# Reshaping a nanobody against a Flavobacterium DUF3887 protein

A lysine projects from a helix of the target, a DUF3887 domain-containing protein from Flavobacterium, offering a charged tip and a long hydrocarbon stem. The rest of the site includes several aromatic residues and a stretch of β-sheet.

Target sequence: MKKVLLLWFLLVGFNMAFAQNQMQKNAIENFTIQYNNNDFDKIYESFSPKMQSAYSKKYYFSFFATVKKSRGSLLSVQLVDYSEKAQKSRAQYTGHFEYGSAIIRITMNAQNQIIGIYIKKENLL

Starting nanobody: QVQLVESGGGLVQAGGSLRLSCAASGFTSSDYATYWYRQAPGKEREWVAAIRPDDGYTRYADSVKGRFTISRDNAKNTVYLQMNSLKPEDTAVYYCNVFAFRSGLETEEYWGQGTQVTVSA

Folding the sequences together gives this model.
């Protein structure tokens, strides 16, 4: 009985530590569609007020347009890391673009808003 | 190492002026959004002013609009808050805050330790 309960706890603990929440799943799905359709307004609308205020809309659009020009459409993503702390979630992906792979990382608050997005737009070396 | 050093706080009579400074080290402050916040005793921290790095656009809380001016000196890697026509209600600890969205950076926030501003009647 004691060993069985311990084993069950360890298995549940591992699964919970790697489980991606539904907000993050929706965010990467929406980002993929919006990025591929050049729908940068909708990406911007998903940002928190502080993230929206940090840079001009033109800056954000130029960033995504530059990524799109250098890497092409986003064909698929694979989750490689996920964590939650302090009411924030962070999901990191390998993004498979037309012209090569890149890291995509999305950080979200508890209000279903993007508070950080990182895409490494450098060429593959 | 990223550091923010605030200075320029002090005691001033109502109607007076102060200029706060937020000196950055370990990063180029013109690459970051910079915010001023303040916290009066027994109150929540509130936003005061902001300056964007890409176009220099400035924003102000309604309570300070027309009296406070945020500015950046790129040569000194410093952001300023010029506070004119000070009122007793402006008494607070003033905090500098920076926010990053750049390649190779996470969502990062850095806070200064704060500088006290006291406005006497």
């Amino acid at each position: 009985m004691k060993k069985v309960l311990l084993l069950w706890f360890l298995l549940v603990g591992f699964n919970m530590a790697f489980a991606q929440n539904q907000m993050q799943k929706n965010a990467i799905e929406n980002f993929t569609i919006q990025y591929n359709n050049n729908d940068f307004d909708k990406i911007y609308e998903s940002f928190s007020p502080k993230m929206q205020s940090a840079y001009s809309k033109k800056y954000y659009f130029s960033f995504f347009a530059t990524v799109k020009k250098s890497r092409g459409s986003l064909l698929s993503v694979q989750l490689v890391d996920y964590s939650e702390k302090a009411q924030k979630s962070r999901a990191q992906y390998t993004g498979h673009f037309e012209y090569g792979s890149a890291i995509i990382r999305i950080t979200m608050n508890a209000q279903n808003q993007i508070i950080g997005i990182y895409i490494k737009k450098e060429n593959l070396l | 190492q990223v550091q923010l050093v605030e200075s320029g706080g002090g005691l001033v009579q109502a109607g007076g002026s102060l200029r706060l400074s937020c000196a950055a080290s370990g990063f180029t402050s013109s690459d970051y959004a910079t915010y001023w916040y303040r916290q009066a005793p027994g109150k929540e921290r509130e936003w005061v002013a902001a300056i964007r790095p890409d176009d220099g656009y400035t924003r102000y809380a309604d309570s300070v609009k027309g009296r406070f001016t945020i500015s950046r000196d790129n040569a000194k890697n410093t952001v300023y808050l010029q506070m004119n026509s000070l009122k007793p209600e402006d008494t607070a600890v003033y905090y500098c805050n920076v926010f990053a969205f750049r390649s190779g950076l996470e969502t990062e926030e850095y806070w200064g330790q704060g500088t006290q501003v006291t406005v006497s009647a």

All structures and binding changes here are computed, and none is measured. Numbering runs sequentially along each chain, with no antibody scheme.

At the start, binder Y35, Y37, N97, F99 and E109 surround that lysine, target K50. The binder's CDR1 and CDR2 loops meet target Y55, while CDR3 reaches the sheet. Each round makes its replacements in the best design so far.

## T107→F

Which label fits T107→F: beneficial, detrimental or neutral? Beneficial, by prediction. This CDR3 threonine hydrogen-bonds to the backbone of target I115, whereas phenylalanine lies against target M51, A54 and Y55. The added nonpolar packing appears to outweigh losing both that bond and the contact of binder F101 with target Y60. The replacement is kept.

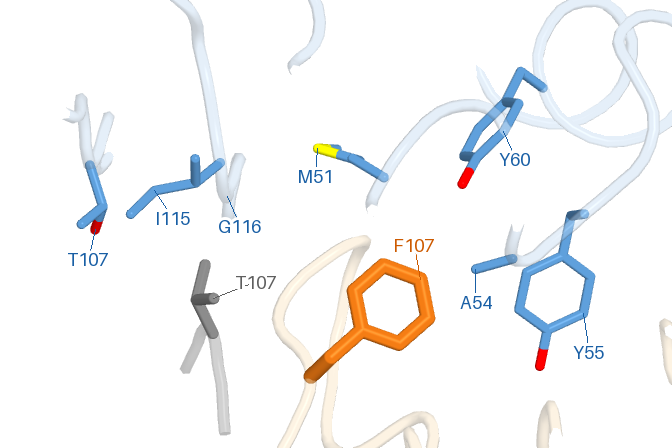
T107→F, with the old side chain gray, the new one orange, and target residues including M51, A54, Y55 and I115 blue. Throughout, dashed lines are the polar contacts of just the one model drawn; the text counts only contacts that most of the models share.

## Y35→R

Should Y35→R be avoided? Yes, predicted binding drops. The CDR1 tyrosine rests against target K50 and hydrogen-bonds to target S53. Arginine still touches the lysine and bonds to its backbone, but gives up the serine, and binder N97 loses its bond to the lysine. Bringing like charges together probably adds to the cost. Y35 stays.

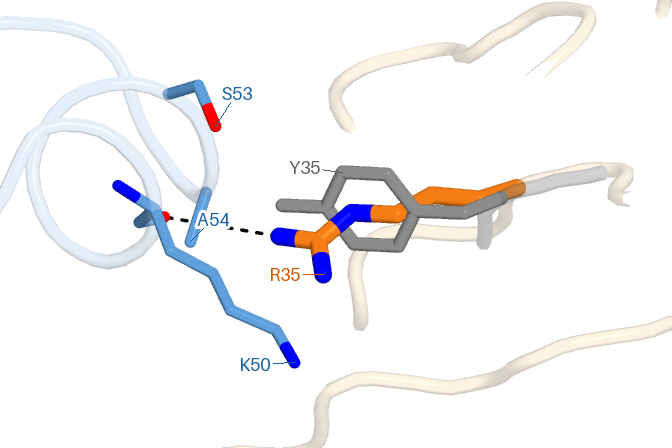
Y35→R beside target K50, S53 and A54.

## Y35→N

Is Y35→N deleterious to binding? Yes, severely so in the prediction. No reliable bound arrangement emerges, so the new contacts are unknown. Asparagine is probably too short to cover target K50 and also reach target S53. Together with the previous round, this suggests a need for both size and neutrality, which the retained tyrosine supplies.

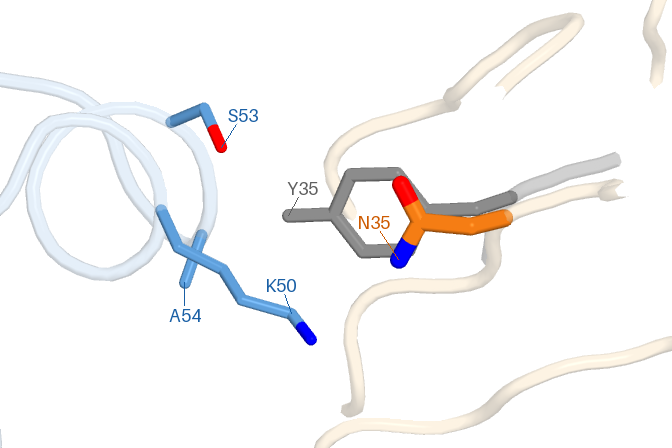
Y35→N with target K50, S53 and A54.

## R59→K/F99→P

Does R59→K/F99→P rate as positive, negative or null for affinity? Strongly negative, as computed. Binder R59 in CDR2 only grazes target S53, while binder F99 in CDR3 leans on target K50 and A54. The variant cannot be placed with confidence. Proline may distort the base of CDR3, although neither replacement is tested alone. Both are discarded.

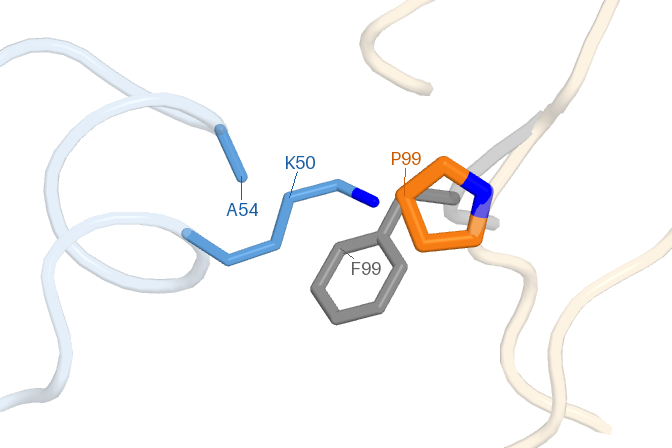
F99→P laid onto the earlier design's pose, near target K50 and A54.

## F99→L

Does F99→L impair binding? No, it is predicted to improve it. Leucine keeps the phenylalanine's contact with target K50 and lets go of target A54. A smaller hydrophobic group may fit the lysine's stem more comfortably, but the contacts alone do not explain the gain. L99 joins F107 in the best design so far.

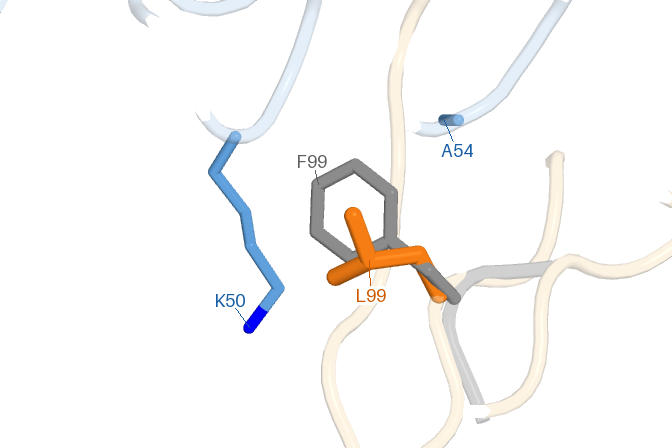
F99→L next to target K50 and A54.

## R52→A

Is R52→A best called beneficial, detrimental or neutral? Detrimental to modelled binding. The CDR2 arginine stretches along target S53, A54, Y55 and S56, of which alanine reaches only Y55. Binder D31 also loses its hold on that tyrosine, and binder Y35 shifts its hydrogen bond from target S53 to the backbone of target A54. The long side chain seems to help seat its neighbours, and it stays.

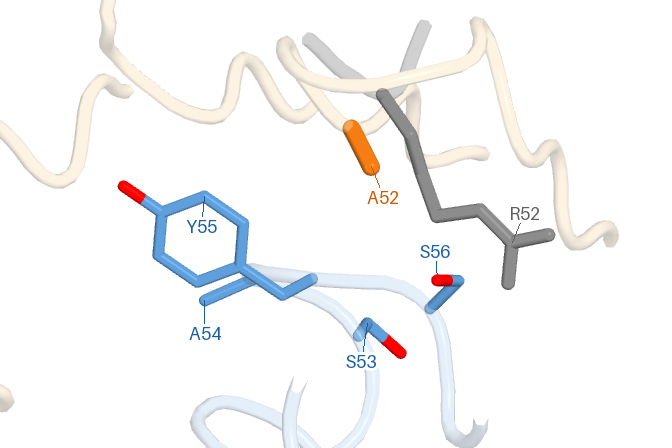
R52→A alongside target S53, A54, Y55 and S56.

## F101→M/G104→S

Should F101→M/G104→S be avoided? No, it boosts predicted binding. In CDR3, methionine touches target Y55 and Y59 as phenylalanine does. Where glycine only skims the surface, serine settles against target F63 and Y118 and hydrogen-bonds to the backbone of target I119. Binder R52 loses contact with target A54. The new attachment to the strand is a plausible cause, but the gain belongs to the pair, and both go forward.

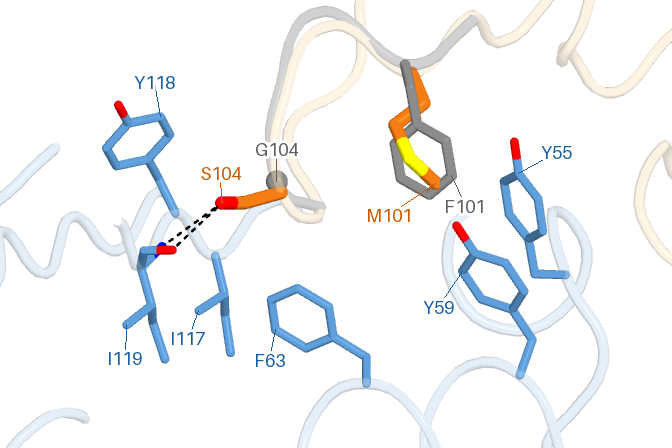
F101→M/G104→S among target Y55, Y59, F63, Y118 and I119.

## S103→D

Is S103→D deleterious? No, it is computed to be neutral. Both side chains at this CDR3 position touch target Y118, and aspartate adds a salt bridge to target K120. Such a bridge may do no more than repay the cost of drawing its charges away from water. S103 remains.

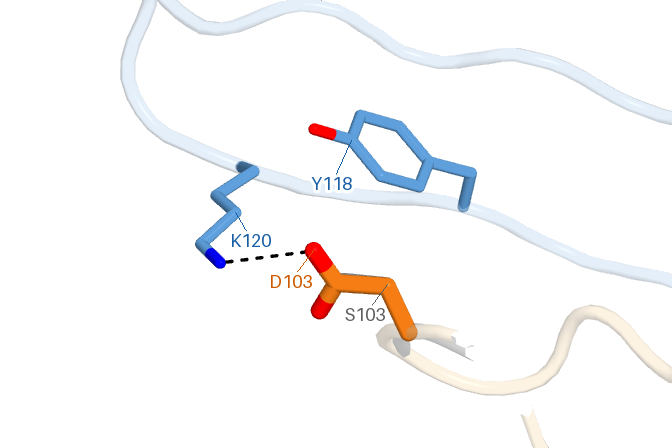
S103→D beside target Y118 and K120.

## D54→W/N97→G

Is D54→W/N97→G positive, negative or null for affinity? Negative by a wide predicted margin. Binder D54 in CDR2 nestles against target Y55 and Y59 and hydrogen-bonds to the side chain and backbone of target S56. Binder N97 bonds to target K50. The variant yields no trustworthy complex. Tryptophan may crowd a compact polar site, and glycine has no side chain to offer the lysine. Either could be responsible, and neither is kept.

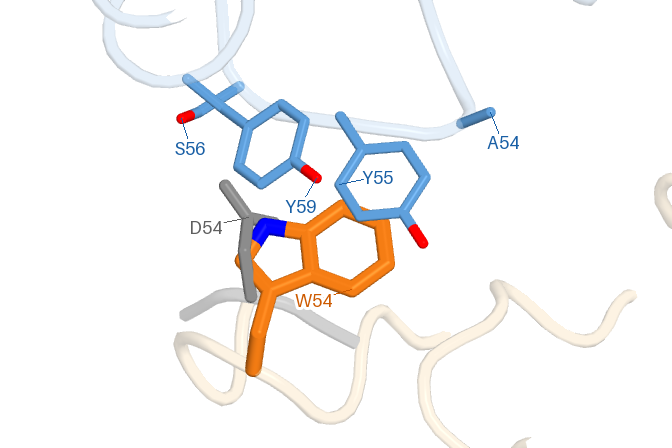
D54→W superposed on the earlier design's pose, with target Y55, S56 and Y59.

## T28→A

Does T28→A impair binding? No, predicted binding is left intact. Neither threonine nor alanine makes a lasting contact with the target from this CDR1 position, which probably explains the tolerance. The best design so far keeps T28.

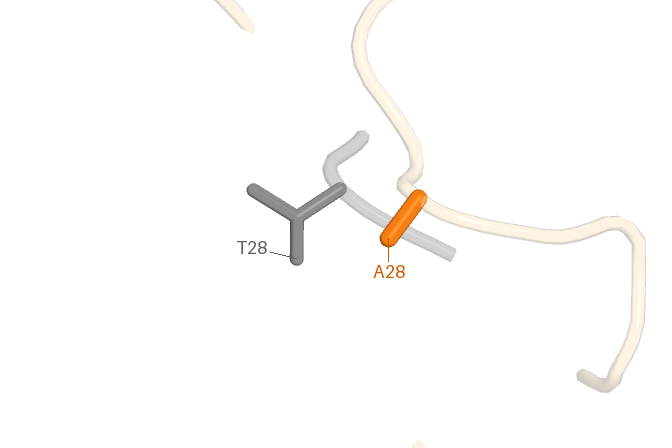
T28→A, with no target residue near enough to draw.

## D31→N/A100→R

Which describes D31→N/A100→R: beneficial, detrimental or neutral? Neutral, as modelled. In CDR1, asparagine preserves the aspartate's packing and hydrogen bonds with target Y55, suggesting that the charge is dispensable. Binder position 100 has no persistent target contact before or after. Binder Y35 gains a bond to the backbone of target A54, and binder R52 picks up target S53 and A54, without evident benefit. The pair is set aside.

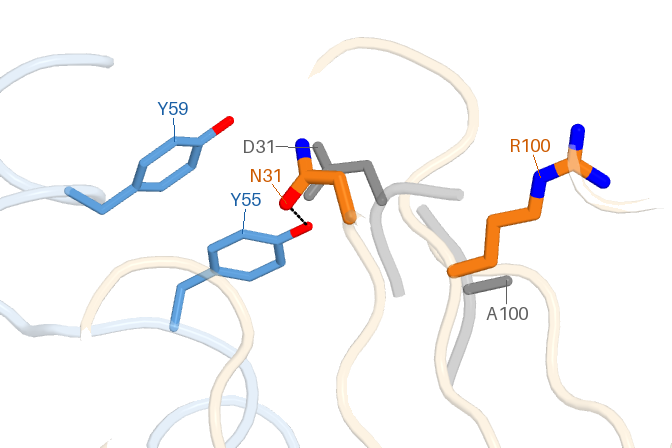
D31→N/A100→R with target Y55 and Y59.

## D54→N/L105→A

Should D54→N/L105→A be avoided? Yes, computed binding falls sharply. Binder L105 in CDR3 sits among target Y60, F63, F64 and I117, and its backbone hydrogen-bonds to that of I117. The variant has no dependable placement. Alanine would probably leave this hydrophobic pocket underfilled, while asparagine could disturb the bonds of binder D54 to target S56. This round cannot separate the effects, and both replacements are dropped.

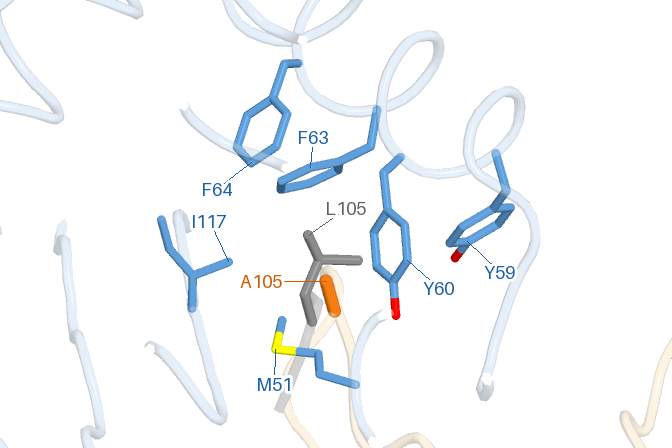
L105→A amid target Y60, F63, F64 and I117.

## N97→D/S104→D

Is N97→D/S104→D deleterious to binding? Yes, according to the prediction. At binder position 97, the hydrogen bond to target K50 becomes a salt bridge. Binder D104 keeps the serine's contacts with target F63, Y118 and the I119 backbone. These contacts do not explain the decline, though partly burying a new charge may be costly. N97 and S104 stay.

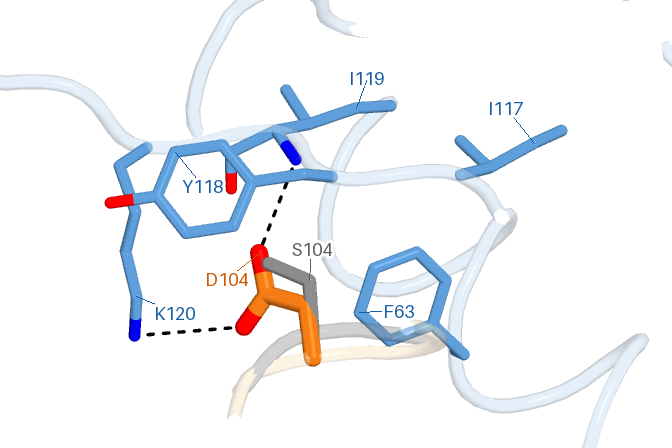
S104→D near target F63, Y118 and I119.

## M101→E/L105→D

How does M101→E/L105→D rate for affinity: positive, negative or null? Heavily negative, by computation. Binder M101 lies against target Y55 and Y59, and binder L105 fills the aromatic pocket. With both made acidic, no convincing bound structure appears. Carboxylates probably shed water at too high a price on these largely nonpolar surfaces, though each one's share is unknown. Neither goes forward.

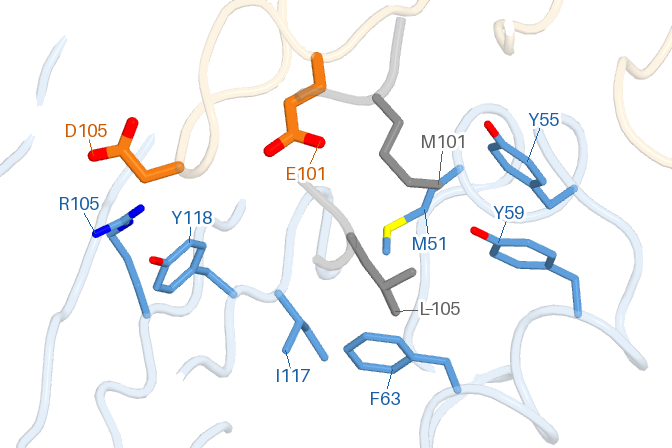
M101→E/L105→D laid onto the earlier design's pose, with target Y55, Y59, F63 and I117.

## A33→S/E106→P

Does A33→S/E106→P impair binding? Yes, modelled binding is greatly impaired. Binder A33 in CDR1 touches target A54, while binder E106 forms a salt bridge with target R105 and rests on target Y118. Where the variant would sit is uncertain. Proline removes the charge and may bend the backbone beside binder L105, while serine adds polarity at a nonpolar contact. The cause is unresolved, and both are discarded.

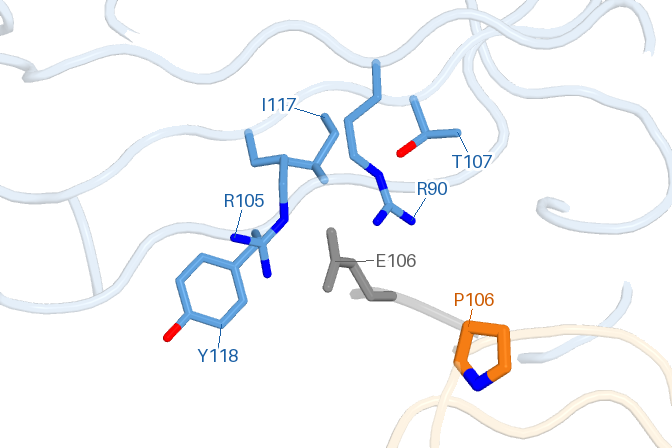
E106→P superposed on the earlier design's pose, near target R90, R105 and Y118.

## Y32→G

Is Y32→G beneficial, detrimental or neutral? It is expected to be neutral. Tyrosine and glycine alike only brush target Y55 from this CDR1 position. Binder D31 loses packing and a hydrogen bond with that target residue, which suggests that those contacts contribute little. Y32 is retained.

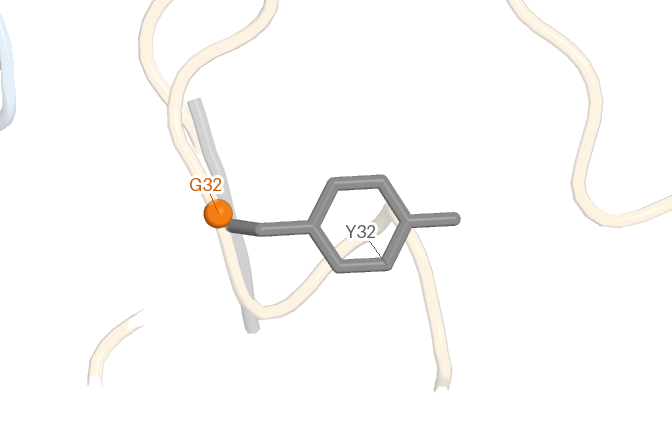
Y32→G, with no target residue close enough to show.

## L105→V

Should L105→V be avoided? Yes, predicted binding drops steeply. Valine keeps the backbone bond to target I117 and still touches target Y60, F63 and I117, but it trades target F64 for M51. Binder F107 gains contact with target Y60. Since this replacement comes alone, it suggests that hydrophobicity is not enough: the shorter, β-branched valine seems to lack the reach or shape for the pocket. L105 stays.

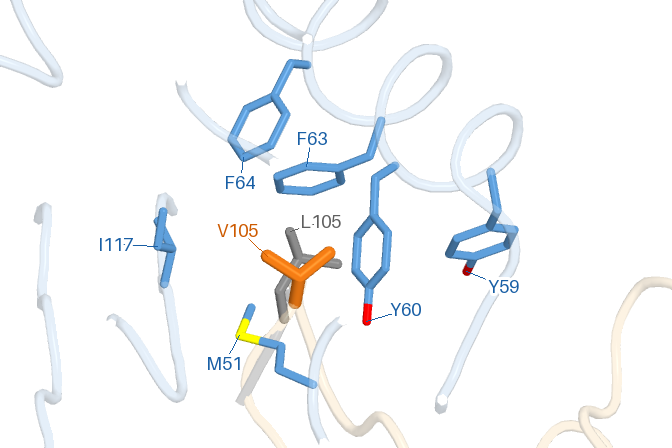
L105→V among target M51, Y60, F63, F64 and I117.

## The design with F99→L/F101→M/G104→S/T107→F

The best design overall carries F99→L/F101→M/G104→S/T107→F, all in CDR3. It is predicted to bind far better than the starting nanobody, and its interface is modelled with confidence.

Final sequence: QVQLVESGGGLVQAGGSLRLSCAASGFTSSDYATYWYRQAPGKEREWVAAIRPDDGYTRYADSVKGRFTISRDNAKNTVYLQMNSLKPEDTAVYYCNVLAMRSSLEFEEYWGQGTQVTVSA

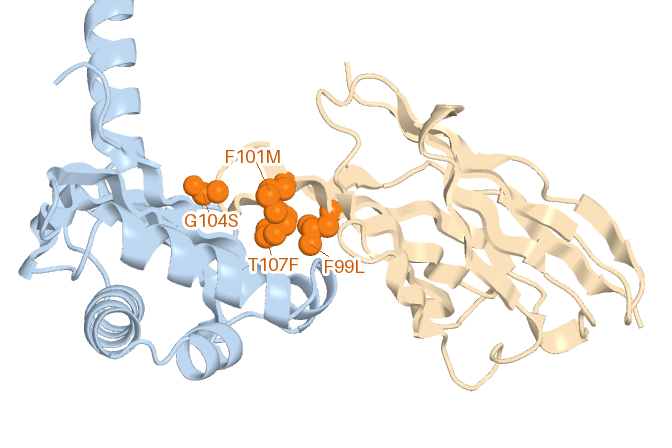
The whole final complex, with the target pale blue, the binder pale orange and side chains that differ from the start as orange spheres.

## What this target wants from a binder

The predictions favor a CDR3 that combines hydrophobic packing with hydrogen bonds to the target's strand backbone. Binder L105 reaches into the pocket of target Y60, F63, F64 and I117, and an aromatic ring at binder position 107 covers target M51, A54 and Y55. Binder M101 and S104 are favored as a pair, while binder E106 meets target R105.

Around target K50, the preferred design has tyrosine at binder position 35 and leucine at 99, with binder Y37, N97 and E109 as polar partners. Along target Y55 and S56, it has a long arginine at binder position 52 and a compact aspartate at 54. The evidence for binder D54, N97 and E106 comes only from paired replacements, and Y37 and E109 are untested.

The predictions argue against shortening binder R52 or L105, and against a positive or short side chain at 35. Less directly, they disfavor proline at binder positions 99 and 106, and new acids against the target's aromatic surfaces. Binder positions 28, 31, 32, 100 and 103 tolerate the replacements tried, and an added salt bridge is no guarantee of better predicted binding.